Scientist: The target is a bacterial hemerythrin: MAEADIAVLDVRSMPPAVRHGNIFARFESLQSGEHFVLVNDHDPKPLYYQFAAEQAGRFSWTYLEEGPEVWRVRIGRSA

The starting nanobody, numbered sequentially along its chain: QVQLQESGGGLVQPGGSLRLSCAASGTTFKYNTVGWYRQAPGKERELVASIFVYGDTKYAESVEGRFTISRDNVKNTLYLQMNSLKPEDTAMYYCRDISRGSWGQGTQVTVSS

Modelled complex:
Amino acid sequence: MAEADIAVLDVRSMPPAVRHGNIFARFESLQSGEHFVLVNDHDPKPLYYQFAAEQAGRFSWTYLEEGPEVWRVRIGRSA
Amino acid sequence: QVQLQESGGGLVQPGGSLRLSCAASGTTFKYNTVGWYRQAPGKERELVASIFVYGDTKYAESVEGRFTISRDNVKNTLYLQMNSLKPEDTAMYYCRDISRGSWGQGTQVTVSS
Repeated sequence: MAEADIAVLDVRSMPPAVRHGNIFARFESLQSGEHFVLVNDHDPKPLYYQFAAEQAGRFSWTYLEEGPEVWRVRIGRSA
Repeated sequence: QVQLQESGGGLVQPGGSLRLSCAASGTTFKYNTVGWYRQAPGKERELVASIFVYGDTKYAESVEGRFTISRDNVKNTLYLQMNSLKPEDTAMYYCRDISRGSWGQGTQVTVSS
């Protein structure tokens, strides 16, 4: 049940150059109403700005854990 | 520098099969989202199939059940097995490292009797 509705994307072990690309690829794969949880080693605020600029009205963003070592954000596709 | 080299295209009759390969250097497919795109004459480039970092896949509706994407992380190579080919599958096929935004040069697939 929960596994089918929630996926975790942990980017901490990935080369930095591919992190944003993998995150957006995951987002683009979502159907309306689906989400995934991003796990990051710092506040992904620059990523939030990019979502706000490119996906306005189509995404949701909910901090689940706010550091200092681990940051978890639920990123969803609205409508 | 990322280099993606496609191969395996060609001329095939309807109902036939082809297997495309994409050898990569300067990037590691293991950590990346990668995929195949195609562009038919006069049409926009479209996603055919992708494989995400954890191995899950997504297919265009028009190819689902006929095409299979896979990768070999040891050889750093992406594959597209294309079965039950139709004239509508005729296009230039491109390998893409989606995570990095890099494109290959393309390989032509032509399905014609």

Colleague: The structures and every effect on binding are computed, not measured, and reflect how a structure prediction model judges the interface.

Scientist: What does D56N do to the starting design?

Colleague: Predicted affinity falls sharply. Asp56, in the binder's CDR2, forms a salt bridge with target Arg26, and with Asn there the model cannot place the binder reliably. Asn has nearly the same shape but no charge, so the charge probably matters.

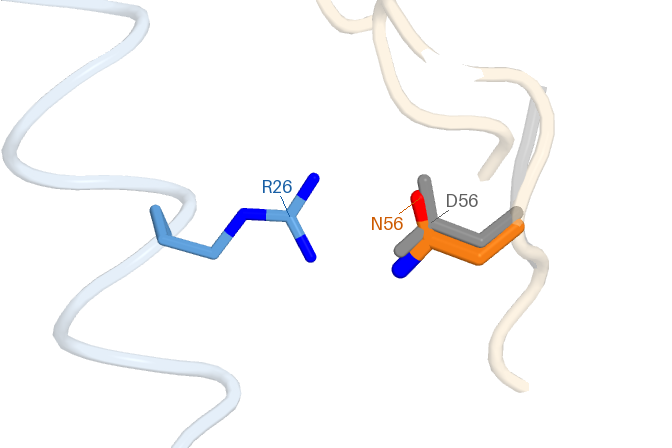
D56N laid onto the earlier pose near target Arg26, with the old side chain gray, the new one orange and target residues blue. These views use one predicted model apiece and draw its polar contacts as dashes; some don't hold up in repeat predictions, and the text doesn't count them.

Scientist: And F52L, in the same loop?

Colleague: That is expected to be a much weaker binder. Phe52 rests against Ala25, Arg26 and Ser29 on a target helix, while the Leu variant has no dependable pose. A smaller, branched side chain may not cover that surface as a flat ring does.

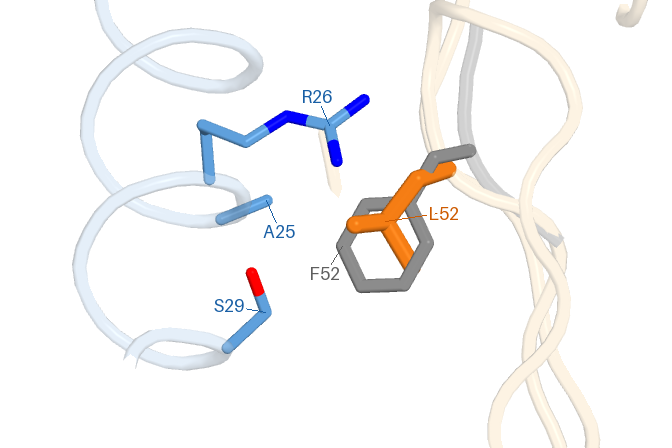
F52L laid onto the earlier pose, with target Ala25, Arg26 and Ser29.

Scientist: How about Y31L/D56R/S99V?

Colleague: It is far less likely to bind, by the model, and no clear pose emerges. Tyr31 in CDR1 lay against target Pro15, and Ser99 in CDR3 touched target Val18 and hydrogen-bonded to Asn22. Val lacks a hydroxyl, and Arg56 would bring a positive charge toward target Arg26. Either could be costly, but the swaps can't be separated.

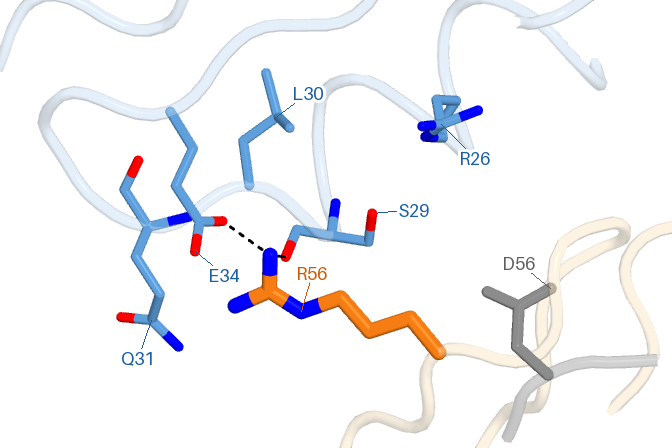
D56R with target Arg26, Ser29, Leu30, Gln31 and Glu34.

Scientist: What happens with K30S/Y54G/D56E?

Colleague: Predicted affinity decreases steeply, leaving the pose uncertain. Lys30 in CDR1 had no lasting contact, and Glu56 keeps the negative charge. Tyr54 in CDR2 leaned on target Leu9 and hydrogen-bonded to the backbone of Asp10. Gly removes that whole side chain, which makes it a plausible but unproven cause.

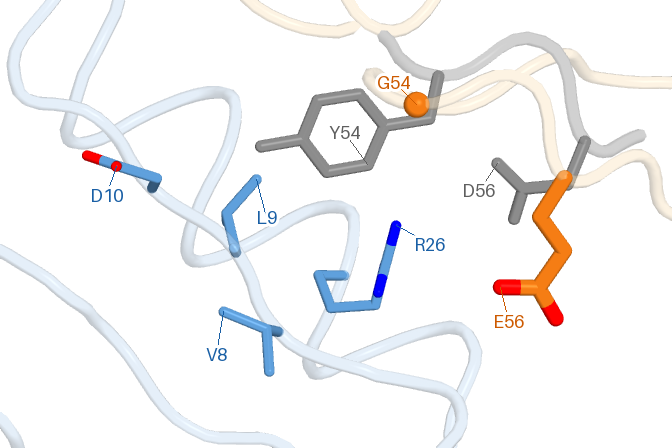
Y54G/D56E with target Val8, Leu9, Asp10 and Arg26.

Scientist: And Y31D/F52Y/V53I?

Colleague: The combination is expected to hurt badly, and the model finds no convincing arrangement. Asp31 puts a charge where a ring met target Pro15. Tyr52 adds a hydroxyl beside the helix, and Ile53 enlarges the Val that touched target Met14. Any of them might fit poorly.

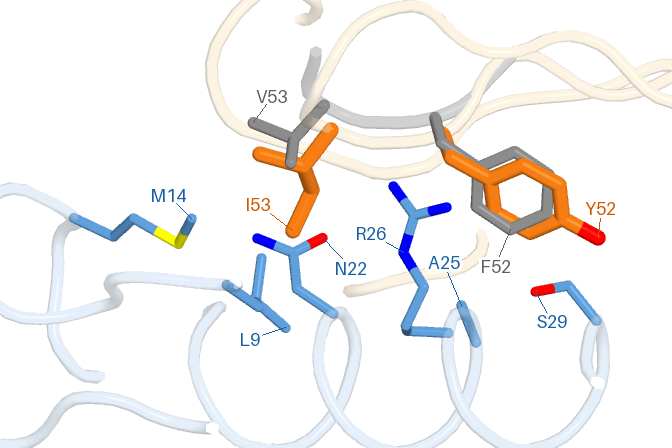
F52Y/V53I laid onto the earlier pose, with target Leu9, Met14, Asn22, Ala25, Arg26 and Ser29.

Scientist: What about I98P, in CDR3?

Colleague: Predicted affinity falls, though less drastically. Ile98 only grazes target Ala25, yet the Pro variant has no reliable pose. That faint contact hardly explains the result. Pro restricts the backbone and may distort the loop carrying Ser99.

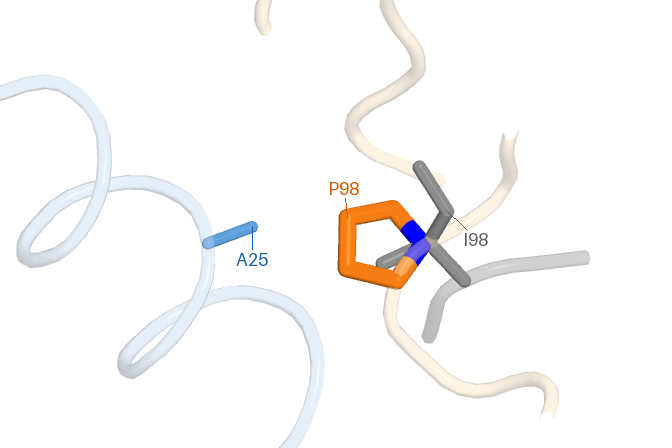
I98P with target Ala25.

Scientist: How does T33Y/S99N/R100W fare?

Colleague: It is expected to be a far weaker binder, with its placement unresolved. Thr33 in CDR1 touched target Ala25 and, like Ser99, hydrogen-bonded to Asn22, while Arg100 rested on target Val18. All the replacements are bulky for their positions, so crowding against the helix is a reasonable guess.

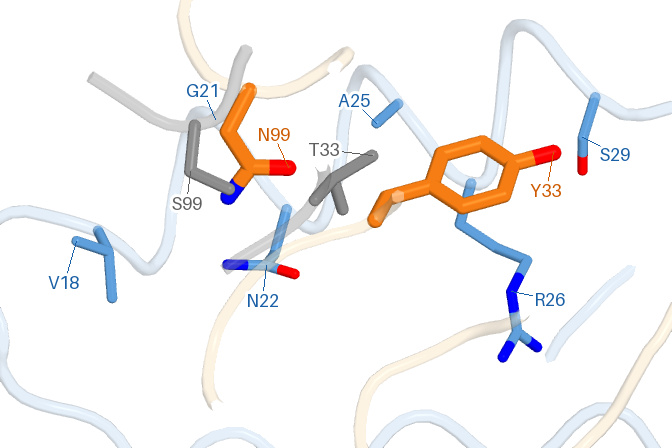
T33Y/S99N with target Val18, Gly21, Asn22, Ala25, Arg26 and Ser29.

Scientist: What does S50P/D56E/S99T give?

Colleague: Predicted affinity rises, and this becomes the incumbent. Thr99 keeps the hydrogen bond to target Asn22 and the contact with Val18, and now also packs against Gly21 and Asn22, plausibly thanks to its extra methyl. Glu56 preserves the salt bridge to target Arg26. Pro50, in CDR2, brushes target Ser29, where Ser50 had no stable contact.

The neighbors shift too. The binder's Tyr54 leaves target Leu9 for Met14 and a hydrogen bond to Ser13, and the binder's Lys58 gains a hydrogen bond to the backbone of target Ser29. Phe52 loses target Ala25, and Arg100 loses target Val18. No single swap can take the credit.

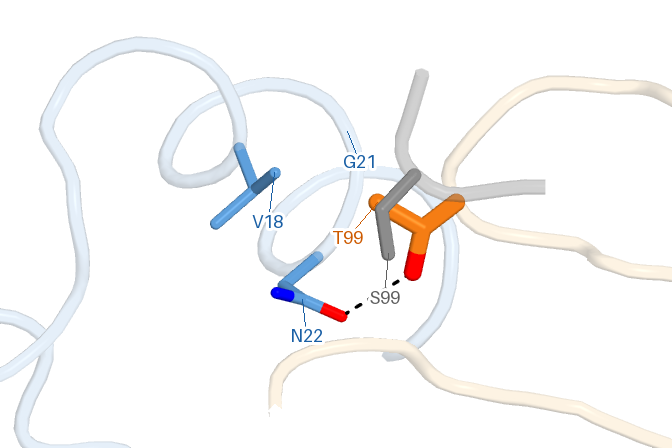
S99T with target Val18, Gly21 and Asn22.

Scientist: From that incumbent, what about P50F/F52L?

Colleague: By the model, it is much less likely to bind, and no trustworthy pose remains. Phe50 puts a large ring where Pro just reached target Ser29, while Leu52 removes the ring lying on target Arg26 and Ser29. F52L was already damaging alone, and a ring at position 50 apparently doesn't make up for it.

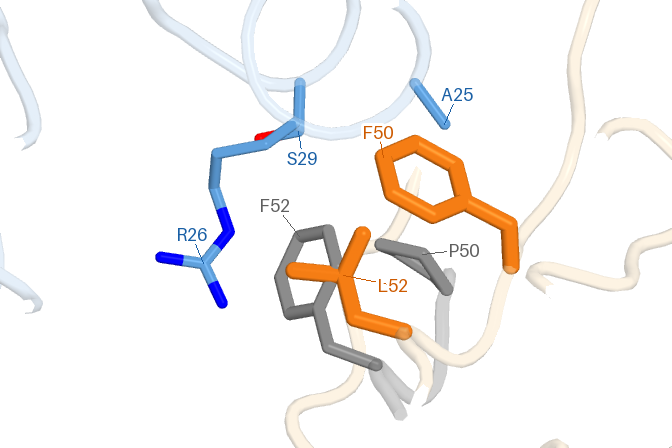
P50F/F52L with target Ala25, Arg26 and Ser29.

Scientist: And Y31I/G101R?

Colleague: This pair is expected to help, and both swaps carry forward. Ile31 trades Tyr's contacts with target Met14 and Pro15 for hydrophobic packing on Val18. The backbone hydrogen bond to target Asn22 stays, as it needs no particular side chain. In CDR3, Gly101 had no consistent partner, whereas Arg101 forms a salt bridge with target Glu54. Either change could supply the gain.

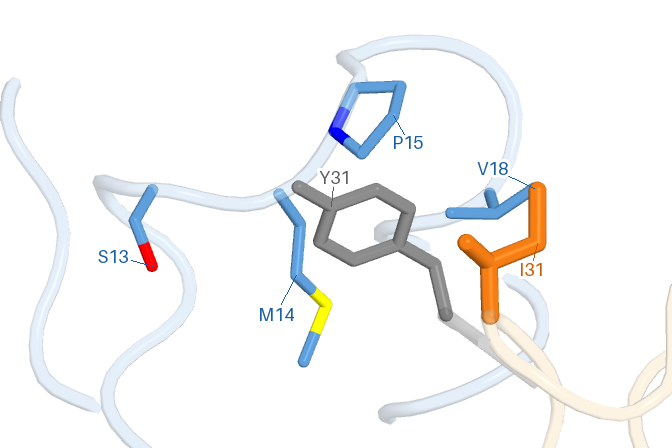
Y31I with target Ser13, Met14, Pro15 and Val18.

Scientist: What does T33I do?

Colleague: Predicted affinity decreases greatly. Thr33 hydrogen-bonds to target Asn22 through both backbone and side chain, and sits against Ala25. With Ile, the model settles on no clear pose. Ile is branched like Thr but larger and without the hydroxyl, so this site seems to need a small polar residue.

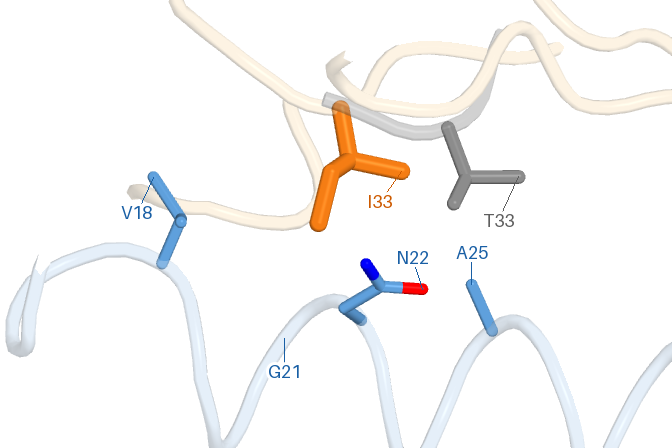
T33I with target Val18, Gly21, Asn22 and Ala25.

Scientist: How about I98L?

Colleague: The result is expected to be a stronger binder, and it takes over as the incumbent. Ile98 by now packs against target Ala25, and Leu keeps that contact while reaching Glu28 too. Leu branches farther from the backbone, which probably lets the same hydrophobic bulk cover more of the helix.

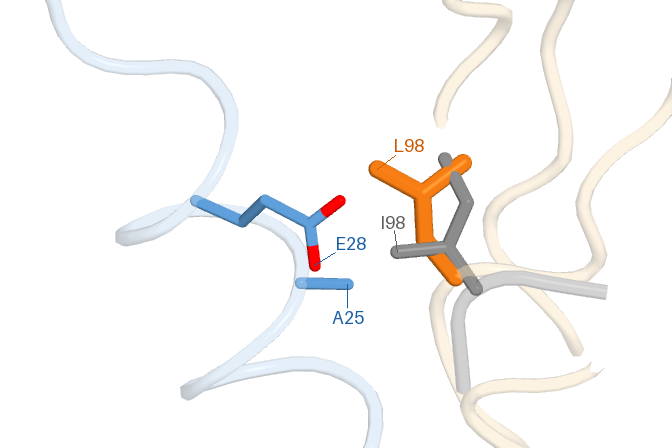
I98L with target Ala25 and Glu28.

Scientist: And E56T?

Colleague: That swap is expected to hurt. In the incumbent, Glu56 only skims target Arg26. Thr instead touches target Ala2, Asp5 and Ile6 and hydrogen-bonds to Asp5, so the contacts alone don't explain the loss. Together with D56N, it suggests that a negative charge near target Arg26 is useful even without a steady salt bridge.

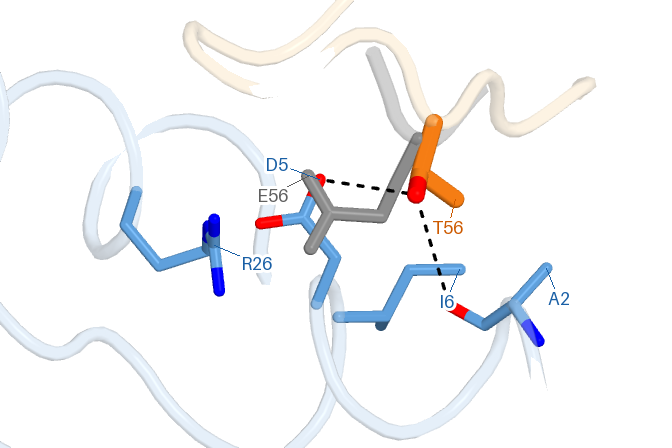
E56T with target Ala2, Asp5, Ile6 and Arg26.

Scientist: What comes of F52Y/V53L/K58V?

Colleague: Predicted affinity falls a long way, and the pose becomes unreliable. Phe52 lay on target Arg26 and Ser29, and Val53 on target Met14 and Asn22, where larger residues may not fit. Lys58 hydrogen-bonded to the backbone of target Ser29 and made a salt bridge with Glu34, and Val can do neither. This step can't apportion the damage.

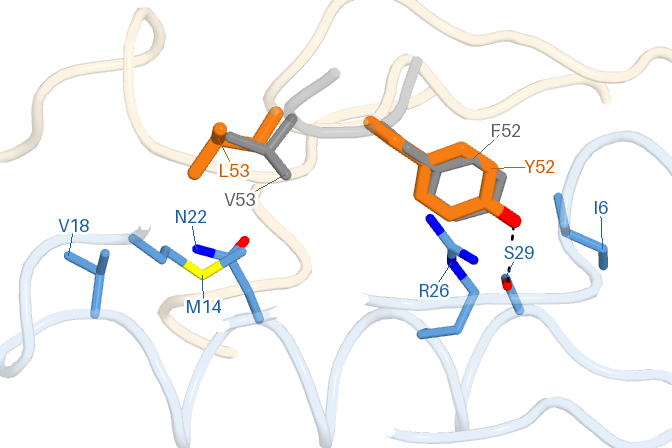
F52Y/V53L with target Ile6, Met14, Val18, Asn22, Arg26 and Ser29.

Scientist: What about T99I?

Colleague: The model makes it far less likely to bind and cannot position it with confidence. Thr99 nestles against target Gly21 and Asn22 and hydrogen-bonds to the latter. Ser and Thr both make that bond, while the variants with Val, Asn or Ile all fare poorly. A compact side chain with a hydroxyl appears to suit it best.

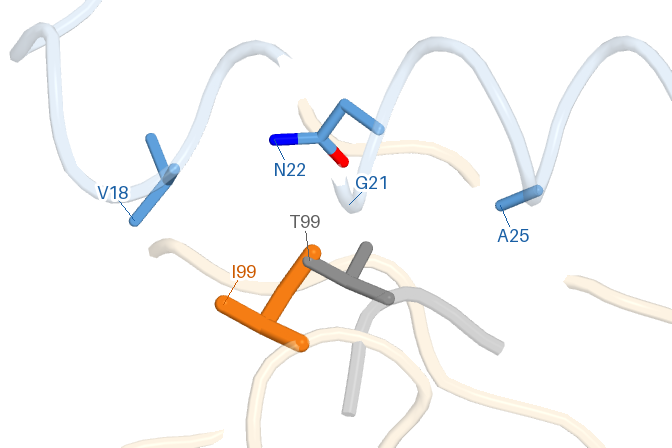
T99I with target Val18, Gly21, Asn22 and Ala25.

Scientist: And N32G/K58H/R101G?

Colleague: Those swaps are expected to hurt a great deal. Position 32, in CDR1, goes from light contact with target Val18 and Asn22 to grazing Asn22 alone. His58 merely brushes target Ser29, losing Lys's hydrogen bond there and its salt bridge to Glu34. Gly101 gives up the bridge to target Glu54, and Leu98 slips off target Glu28. Glu56 regains its bridge to target Arg26, but that seems too little to offset the missing positive charges.

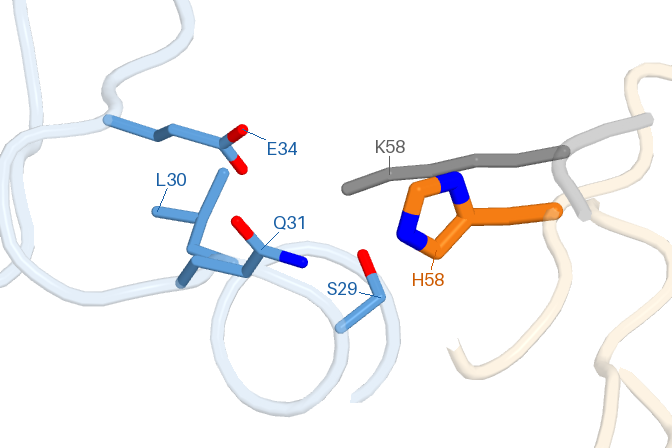
K58H with target Ser29, Leu30, Gln31 and Glu34.

Scientist: Which design is best overall?

Colleague: The incumbent carrying Y31I/S50P/D56E/I98L/S99T/G101R. Its predicted affinity is far above that of the start, and its interface is modelled with confidence.

Its sequence is: QVQLQESGGGLVQPGGSLRLSCAASGTTFKINTVGWYRQAPGKERELVAPIFVYGETKYAESVEGRFTISRDNVKNTLYLQMNSLKPEDTAMYYCRDLTRRSWGQGTQVTVSS

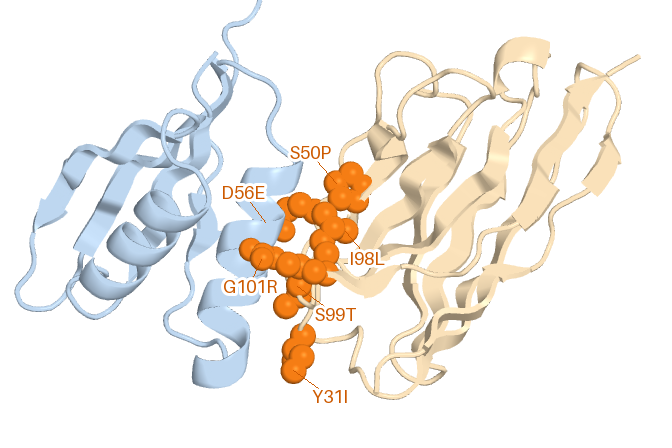
The final complex, with the target pale blue, the binder pale orange and side chains that differ from the start as orange spheres.

Scientist: So what does this target want from a binder?

Colleague: The predictions favor a close fit along the target helix from Val18 to Ser29. At its center, target Asn22 hydrogen-bonds with the binder's Thr33, Thr99 and the backbone of Ile31, so positions 33 and 99 call for small hydroxyl-bearing side chains. Around them, Phe52 covers target Arg26 and Ser29, Leu98 covers target Ala25 and Glu28, and Val53 and Tyr54 meet target Met14. Tyr54 also hydrogen-bonds to target Asp10 and Ser13.

They also favor complementary charges. The binder's Lys58 pairs with target Glu34, Arg96 with target Glu28 and Arg101 with target Glu54, and position 56 prefers an acid near target Arg26. From the framework, Tyr37 hydrogen-bonds to target Glu28 and Leu47 touches target Ser29, though neither they nor Arg96 are varied here.

By these predictions, avoid bulky or nonpolar residues at 33 and 99, Leu at 52, Pro at 98 and loss of the acid at 56. Removing Tyr54, Lys58 or Arg101 also looks risky, although that evidence comes only from combined swaps.